The target was Killer protein from Bartonella.

Target sequence: MAIVSFKHKGLKLFFETGSHKGIQSAHAKKLANILVILDTISSPEQVTIKSYRLHALTGDLKGYWSMRVSANWRVTFRFIGTDIELVDYQDYH

Starting nanobody, numbered sequentially along the chain: DVQLQASGGGSVQAGGSLRLSCVASQNIDSFPYMGWYRQVPGSQRERVALIKNDKPFYAGSVEGRFTISRDNAKNSIYLQMNNLKPEDSAVYYCRAAFNGMYWGQGTQVTVSS

The structures here were computed rather than measured, so please take every effect on binding as a prediction.

## Gly100 to Val

We begin in the binder's CDR3, with Gly100 to Val. Per the model, binding moved downward relative to the parent, our best design so far, which we therefore kept. The glycine had only grazed Ala32 of the target, and with valine the complex could not be placed reliably. A branched side chain may have crowded the loop, or restricted a backbone that needed glycine's freedom.

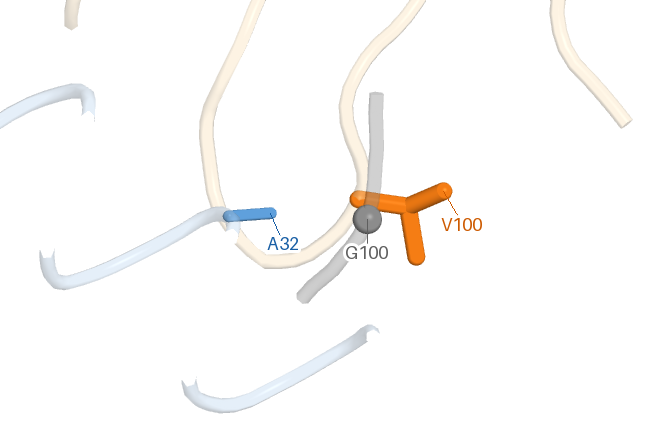
Gly100 to Val beside target Ala32, with the old side chain gray, the new one orange and the target blue. Only one of the repeated predictions is pictured each time, with dashes for its possible hydrogen bonds; some don't hold up in repeat predictions, and the text doesn't count them.

## Tyr33 to Ile

Once Tyr33 to Ile was in CDR1, predicted affinity was lower, and the parent stayed. The tyrosine had rested against the target's Val36 and Thr40 and hydrogen-bonded to its Asp39. Isoleucine left the binding geometry uncertain. It is hydrophobic, but has neither the ring's reach nor a hydroxyl.

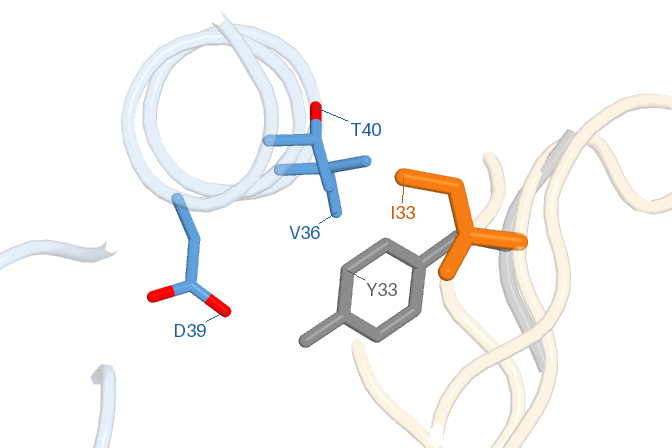
Tyr33 to Ile, laid onto the parent's pose, with target Val36, Asp39 and Thr40.

## Tyr33 to Ser

Next came the binder carrying Tyr33 to Ser, which was predicted to underperform the parent and was dropped. No dependable complex emerged. Serine offers a hydroxyl, but probably holds it too near the backbone to reach the target's Asp39, and has little surface to lay against Val36.

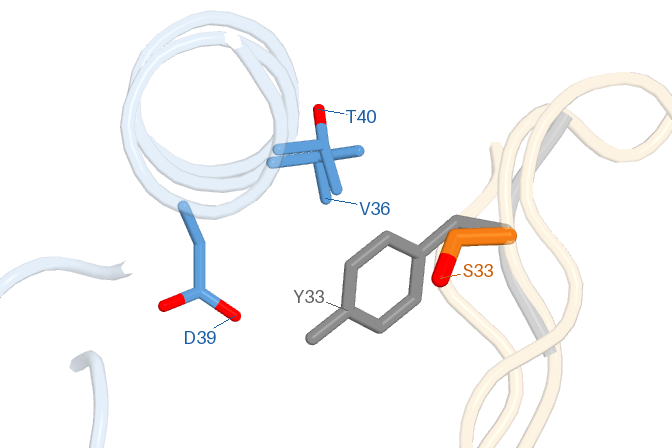
Tyr33 to Ser, overlaid on the parent's pose, with target Val36, Asp39 and Thr40.

## Met101 to Ala

After Met101 to Ala in CDR3, modelled binding fell far below that of the parent, which we retained. The methionine had nestled against a hydrophobic patch on the target formed by Phe14, Phe15, Ala32 and Leu35. With alanine, the model could not settle on an arrangement. A lone methyl group presumably left that patch uncovered.

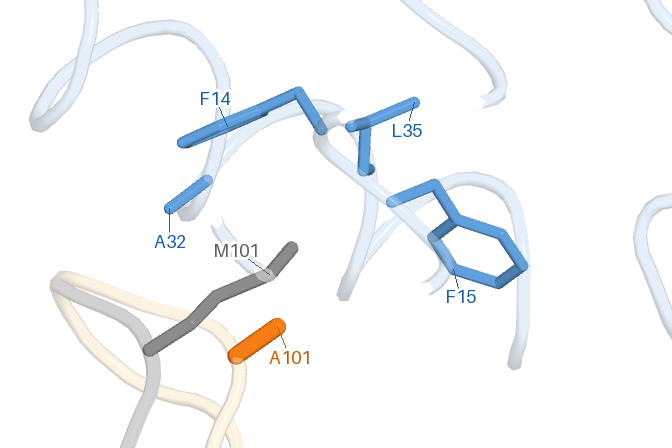
Met101 to Ala with target Phe14, Phe15, Ala32 and Leu35.

## Asn99 to Asp

With Asn99 to Asp in CDR3, predicted affinity was much higher, and this variant became the parent. Both side chains lay against the target's Lys29, while elsewhere the binder's Tyr33 lost its hydrogen bond to target Asp39. Those contacts alone do not explain the gain. A negative charge near a lysine is a plausible reason, although no salt bridge appeared.

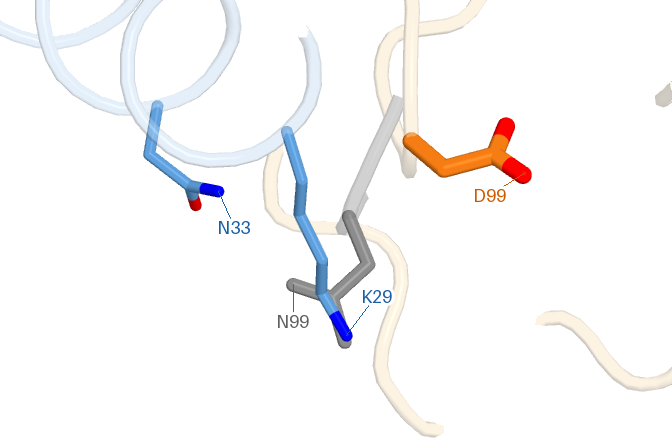
Asn99 to Asp with target Lys29 and Asn33.

## Asp99 to Val

The binder carrying Asp99 to Val was predicted to bind far more weakly than its parent, so aspartate stayed. Where aspartate had leaned on the target's Lys29, valine gave no trustworthy placement. The replacement removed the charge and added a nonpolar branch, consistent with this spot preferring an acidic partner.

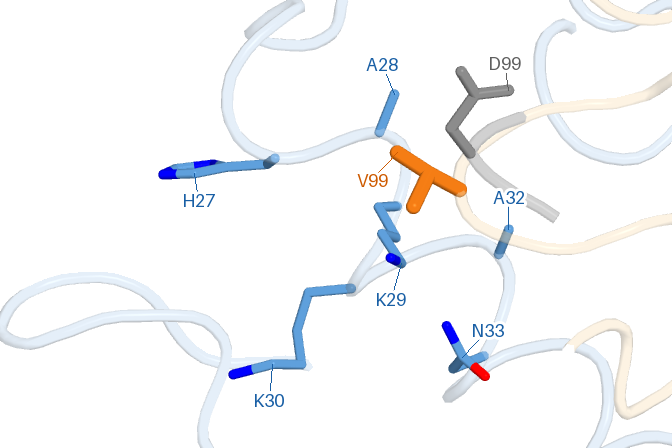
Asp99 to Val, laid onto the parent's pose, with target residues including Ala28, Lys29 and Lys30.

## Tyr33 to Phe

Per the model, Tyr33 to Phe sent binding sharply downward, and we kept the tyrosine. In this parent it packed against the target's Val36 but no longer bonded to Asp39, so removing just the hydroxyl might have seemed harmless. Yet the docking became unreliable. The contacts do not account for this, though all the replacements so far suggested that both ring and hydroxyl mattered.

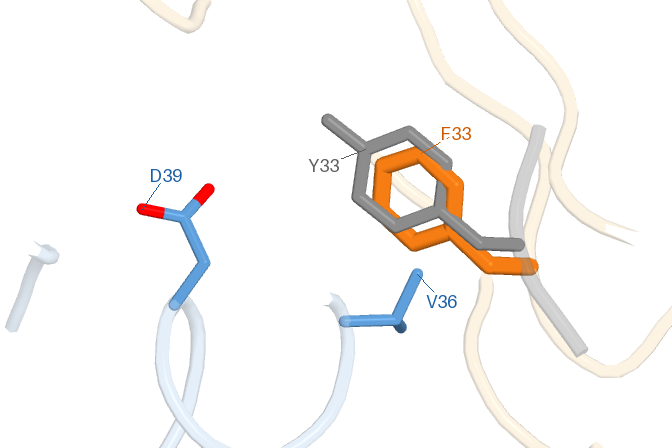
Tyr33 to Phe with target Val36 and Asp39.

## Positions 32, 57 and 101

Once Pro32 to Phe, Phe57 to Gln and Met101 to Phe were in the sequence together, predicted affinity was higher, and all three were carried forward. In CDR1, proline had only brushed the target's Asn33 and Val36, whereas phenylalanine packed against both and against target Ala32. In CDR3, the new ring kept methionine's contacts with target Phe14, Phe15 and Ala32 and also reached Leu35 and Val36.

In CDR2, glutamine gave up the old ring's packing on target Met1, only skimming it and Thr40. Broader coverage of the hydrophobic surface probably helped, but we cannot credit any one replacement.

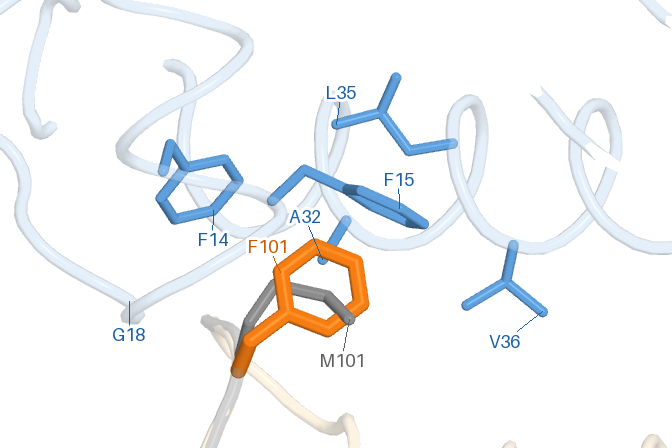
Met101 to Phe with target Phe14, Phe15, Gly18, Ala32, Leu35 and Val36.

## Phe101 to Lys

Then came the binder with Phe101 to Lys, which fell far short of the parent in predicted binding and was set aside. The ring had covered the target's hydrophobic patch, from Phe14 and Phe15 across to Val36. With lysine, no convincing complex formed in the model, probably because burying a charge among nonpolar side chains is costly.

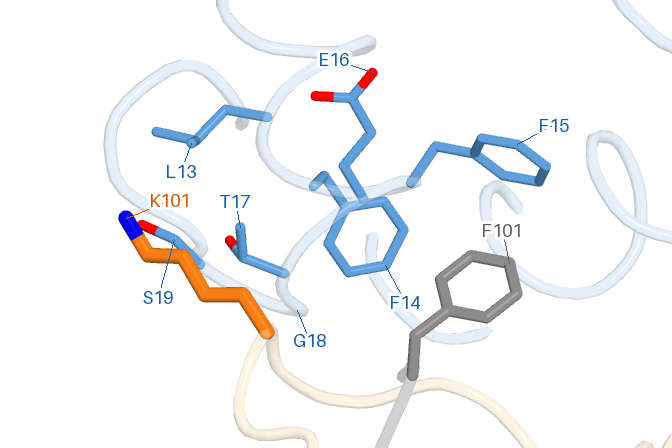
Phe101 to Lys, laid onto the parent's pose, with the target stretch from Leu13 to Ser19.

## Phe98 to Thr

Modelled binding moved upward after Phe98 to Thr in CDR3, giving us a new parent. The phenylalanine had made only glancing contact with the target's Lys29 and Asn33, and threonine was similarly peripheral, near Lys29 and Ala32. The binder's Phe32, however, now packed against Lys29 as well. Removing a bulky, little-used ring may have let its neighbors settle more closely.

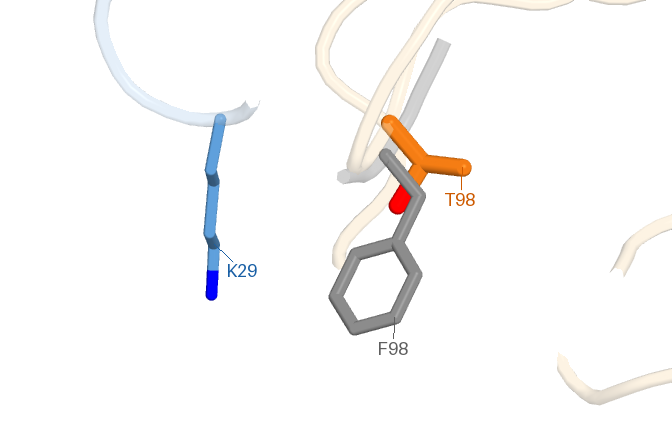
Phe98 to Thr with target Lys29.

## Asp99 to Leu

With Asp99 to Leu in place, predicted affinity was much lower, and the parent stood. By now the aspartate only grazed the target's Ala28 and Lys29, yet leucine left the binder without a well-defined position. Lost packing hardly explains that. As with valine, losing the charge near Lys29 seemed the likelier cause.

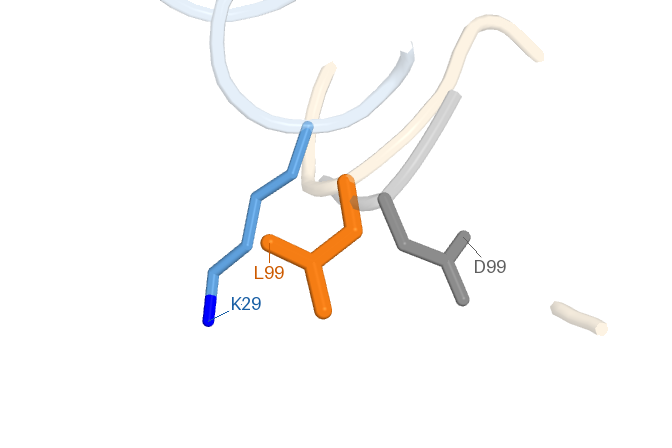
Asp99 to Leu with target Lys29.

## Positions 95, 97 and 100

The binder carrying Arg95 to Trp, Ala97 to Trp and Gly100 to Ser was predicted to underperform the parent by a wide margin, and none was kept. Arg95 had packed against the target's Phe15 and hydrogen-bonded to its backbone. Ala97 had lightly touched target Val36, and Gly100 had skirted Phe14 and Ala32. The variant could not be docked with confidence. The large rings may have crowded CDR3 while sacrificing arginine's bond, but the effects could not be separated.

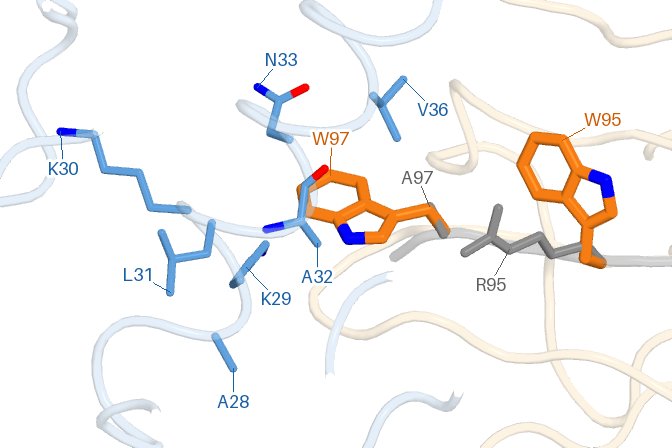
Ala97 to Trp and Arg95 to Trp, laid onto the parent's pose, with target Ala28 through Asn33 and Val36.

## Positions 32, 95 and 99

After Phe32 to Asn, Arg95 to Val and Asp99 to Tyr, computed binding dropped steeply, leaving the parent in place. Asparagine kept none of the ring's packing along the target helix, and valine lost arginine's hold on target Phe15. Tyrosine did pack against target Lys29, though without a negative charge.

Elsewhere, the binder's Tyr33 regained its bond to target Asp39, and its Trp103 engaged the Phe15 backbone and Glu16. Meanwhile, its Leu50 lost packing on target Thr40, and its Lys52 lost both the bond to Thr40 and packing on Val36. The binder seemed to have shifted, with new contacts failing to repay the old.

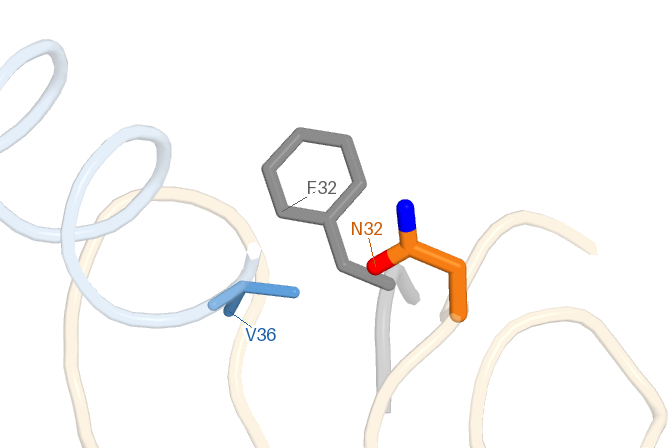
Phe32 to Asn, with the old binder laid onto the new pose, beside target Val36.

## Positions 33, 95 and 99

Once Tyr33 to Arg, Arg95 to Tyr and Asp99 to Val were combined, expected affinity was far lower, and we stayed with the parent. The original residues had met the target at Val36, at Phe15 and loosely around Lys29, respectively. The variant's placement was uncertain. Valine at 99 had already been costly alone in an earlier parent, so we learned little about the other replacements.

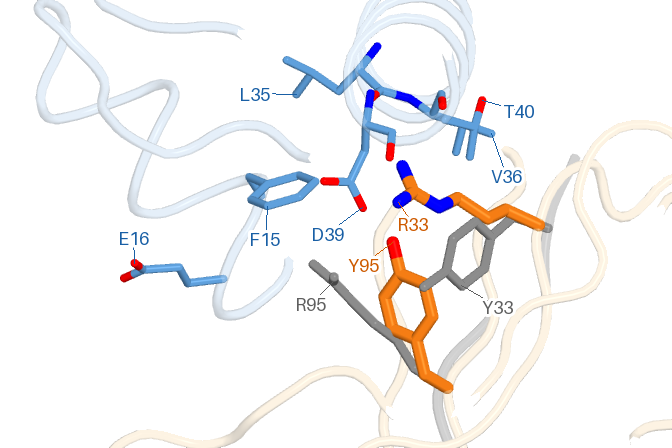
Tyr33 to Arg and Arg95 to Tyr, laid onto the parent's pose, with target Phe15, Glu16, Leu35, Val36, Asp39 and Thr40.

## Positions 32, 50 and 101

Next, the binder carrying Phe32 to Leu, Leu50 to Ala and Phe101 to Leu trailed the parent greatly in predicted binding and was discarded. Leu32 held only the target's Asn33, and Leu101 kept target Phe14, Phe15 and Ala32 but missed Leu35 and Val36. In CDR2, Ala50 no longer reached target Thr40, and Lys52 let go of Thr40 and Val36.

The binder's framework gained a hydrogen bond from Tyr37 to target Asp39, and packing from Arg47 on Thr40. Still, the smaller side chains together apparently covered too little surface.

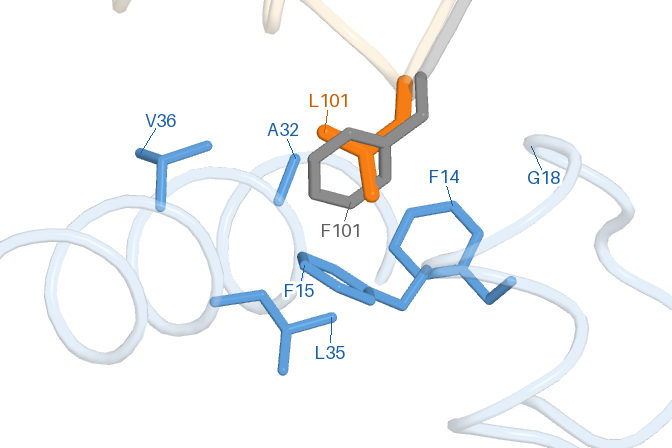
Phe101 to Leu with target Phe14, Phe15, Gly18, Ala32, Leu35 and Val36.

## Phe32 to Glu

Per the model, binding went down after Phe32 to Glu, so phenylalanine remained. The ring had spanned the target's Lys29, Ala32, Asn33 and Val36, while glutamate made no lasting contact. The binder's Tyr33 recovered its bond to target Asp39, but Lys52 lost its bond to Thr40. Despite the nearby Lys29, this position appeared to need packing more than charge.

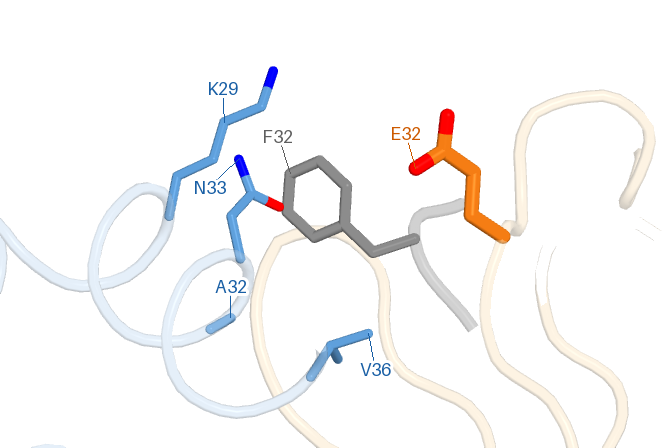
Phe32 to Glu with target Lys29, Ala32, Asn33 and Val36.

## Positions 32, 57 and 101

With Phe32 to Val, Gln57 to Ile and Phe101 to Thr in the sequence, predicted affinity was much lower, and the parent was retained. The rings had covered the target's helix and hydrophobic patch, and in this parent Gln57 hydrogen-bonded to the backbone of target Thr40. No reliable complex was found. Short, branched side chains probably could not replace the rings, and isoleucine's side chain cannot hydrogen-bond, though the individual costs remained unknown.

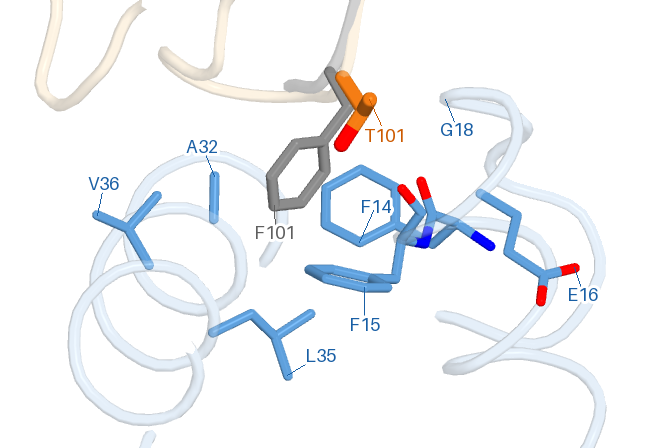
Phe101 to Thr, laid onto the parent's pose, with target residues including Phe14, Phe15, Leu35 and Val36.

## What the target wants

The best design carried Pro32 to Phe, Phe57 to Gln, Phe98 to Thr, Asn99 to Asp and Met101 to Phe. It was predicted to bind far better than the start, with a confidently modelled interface.

Final sequence: DVQLQASGGGSVQAGGSLRLSCVASQNIDSFFYMGWYRQVPGSQRERVALIKNDKPQYAGSVEGRFTISRDNAKNSIYLQMNNLKPEDSAVYYCRAATDGFYWGQGTQVTVSS

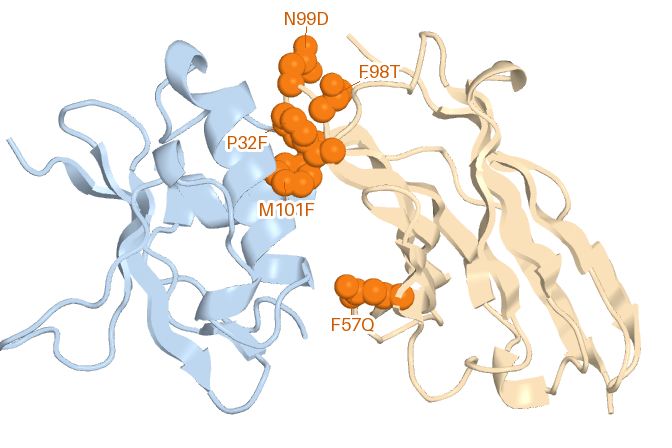
The final complex, with the target pale blue, the binder pale orange and side chains that differ from the start as orange spheres.

So what did the predictions favor? They favored a large hydrophobic side chain at binder position 101, with phenylalanine covering the target's Phe14, Phe15, Ala32, Leu35 and Val36, and another ring at 32, lying along the target helix from Lys29 to Val36. They preferred tyrosine at 33, aspartate at 99 near target Lys29, threonine over phenylalanine at 98, and glycine over valine at 100.

Around that core, the binder's Arg47 formed a salt bridge with target Asp39 and bonded to the backbone at Met1 and Asp39. Leu50, Lys52 and Gln57 gathered around target Thr40, while Arg95 and Trp103 bonded to the backbone of target Phe15 and Glu16, respectively. These contacts look worth preserving, although none of these residues was replaced alone.

The predictions argued against shrinking or charging the side chains at 32 and 101, putting hydrophobic residues at 99, and replacing Tyr33, even with phenylalanine.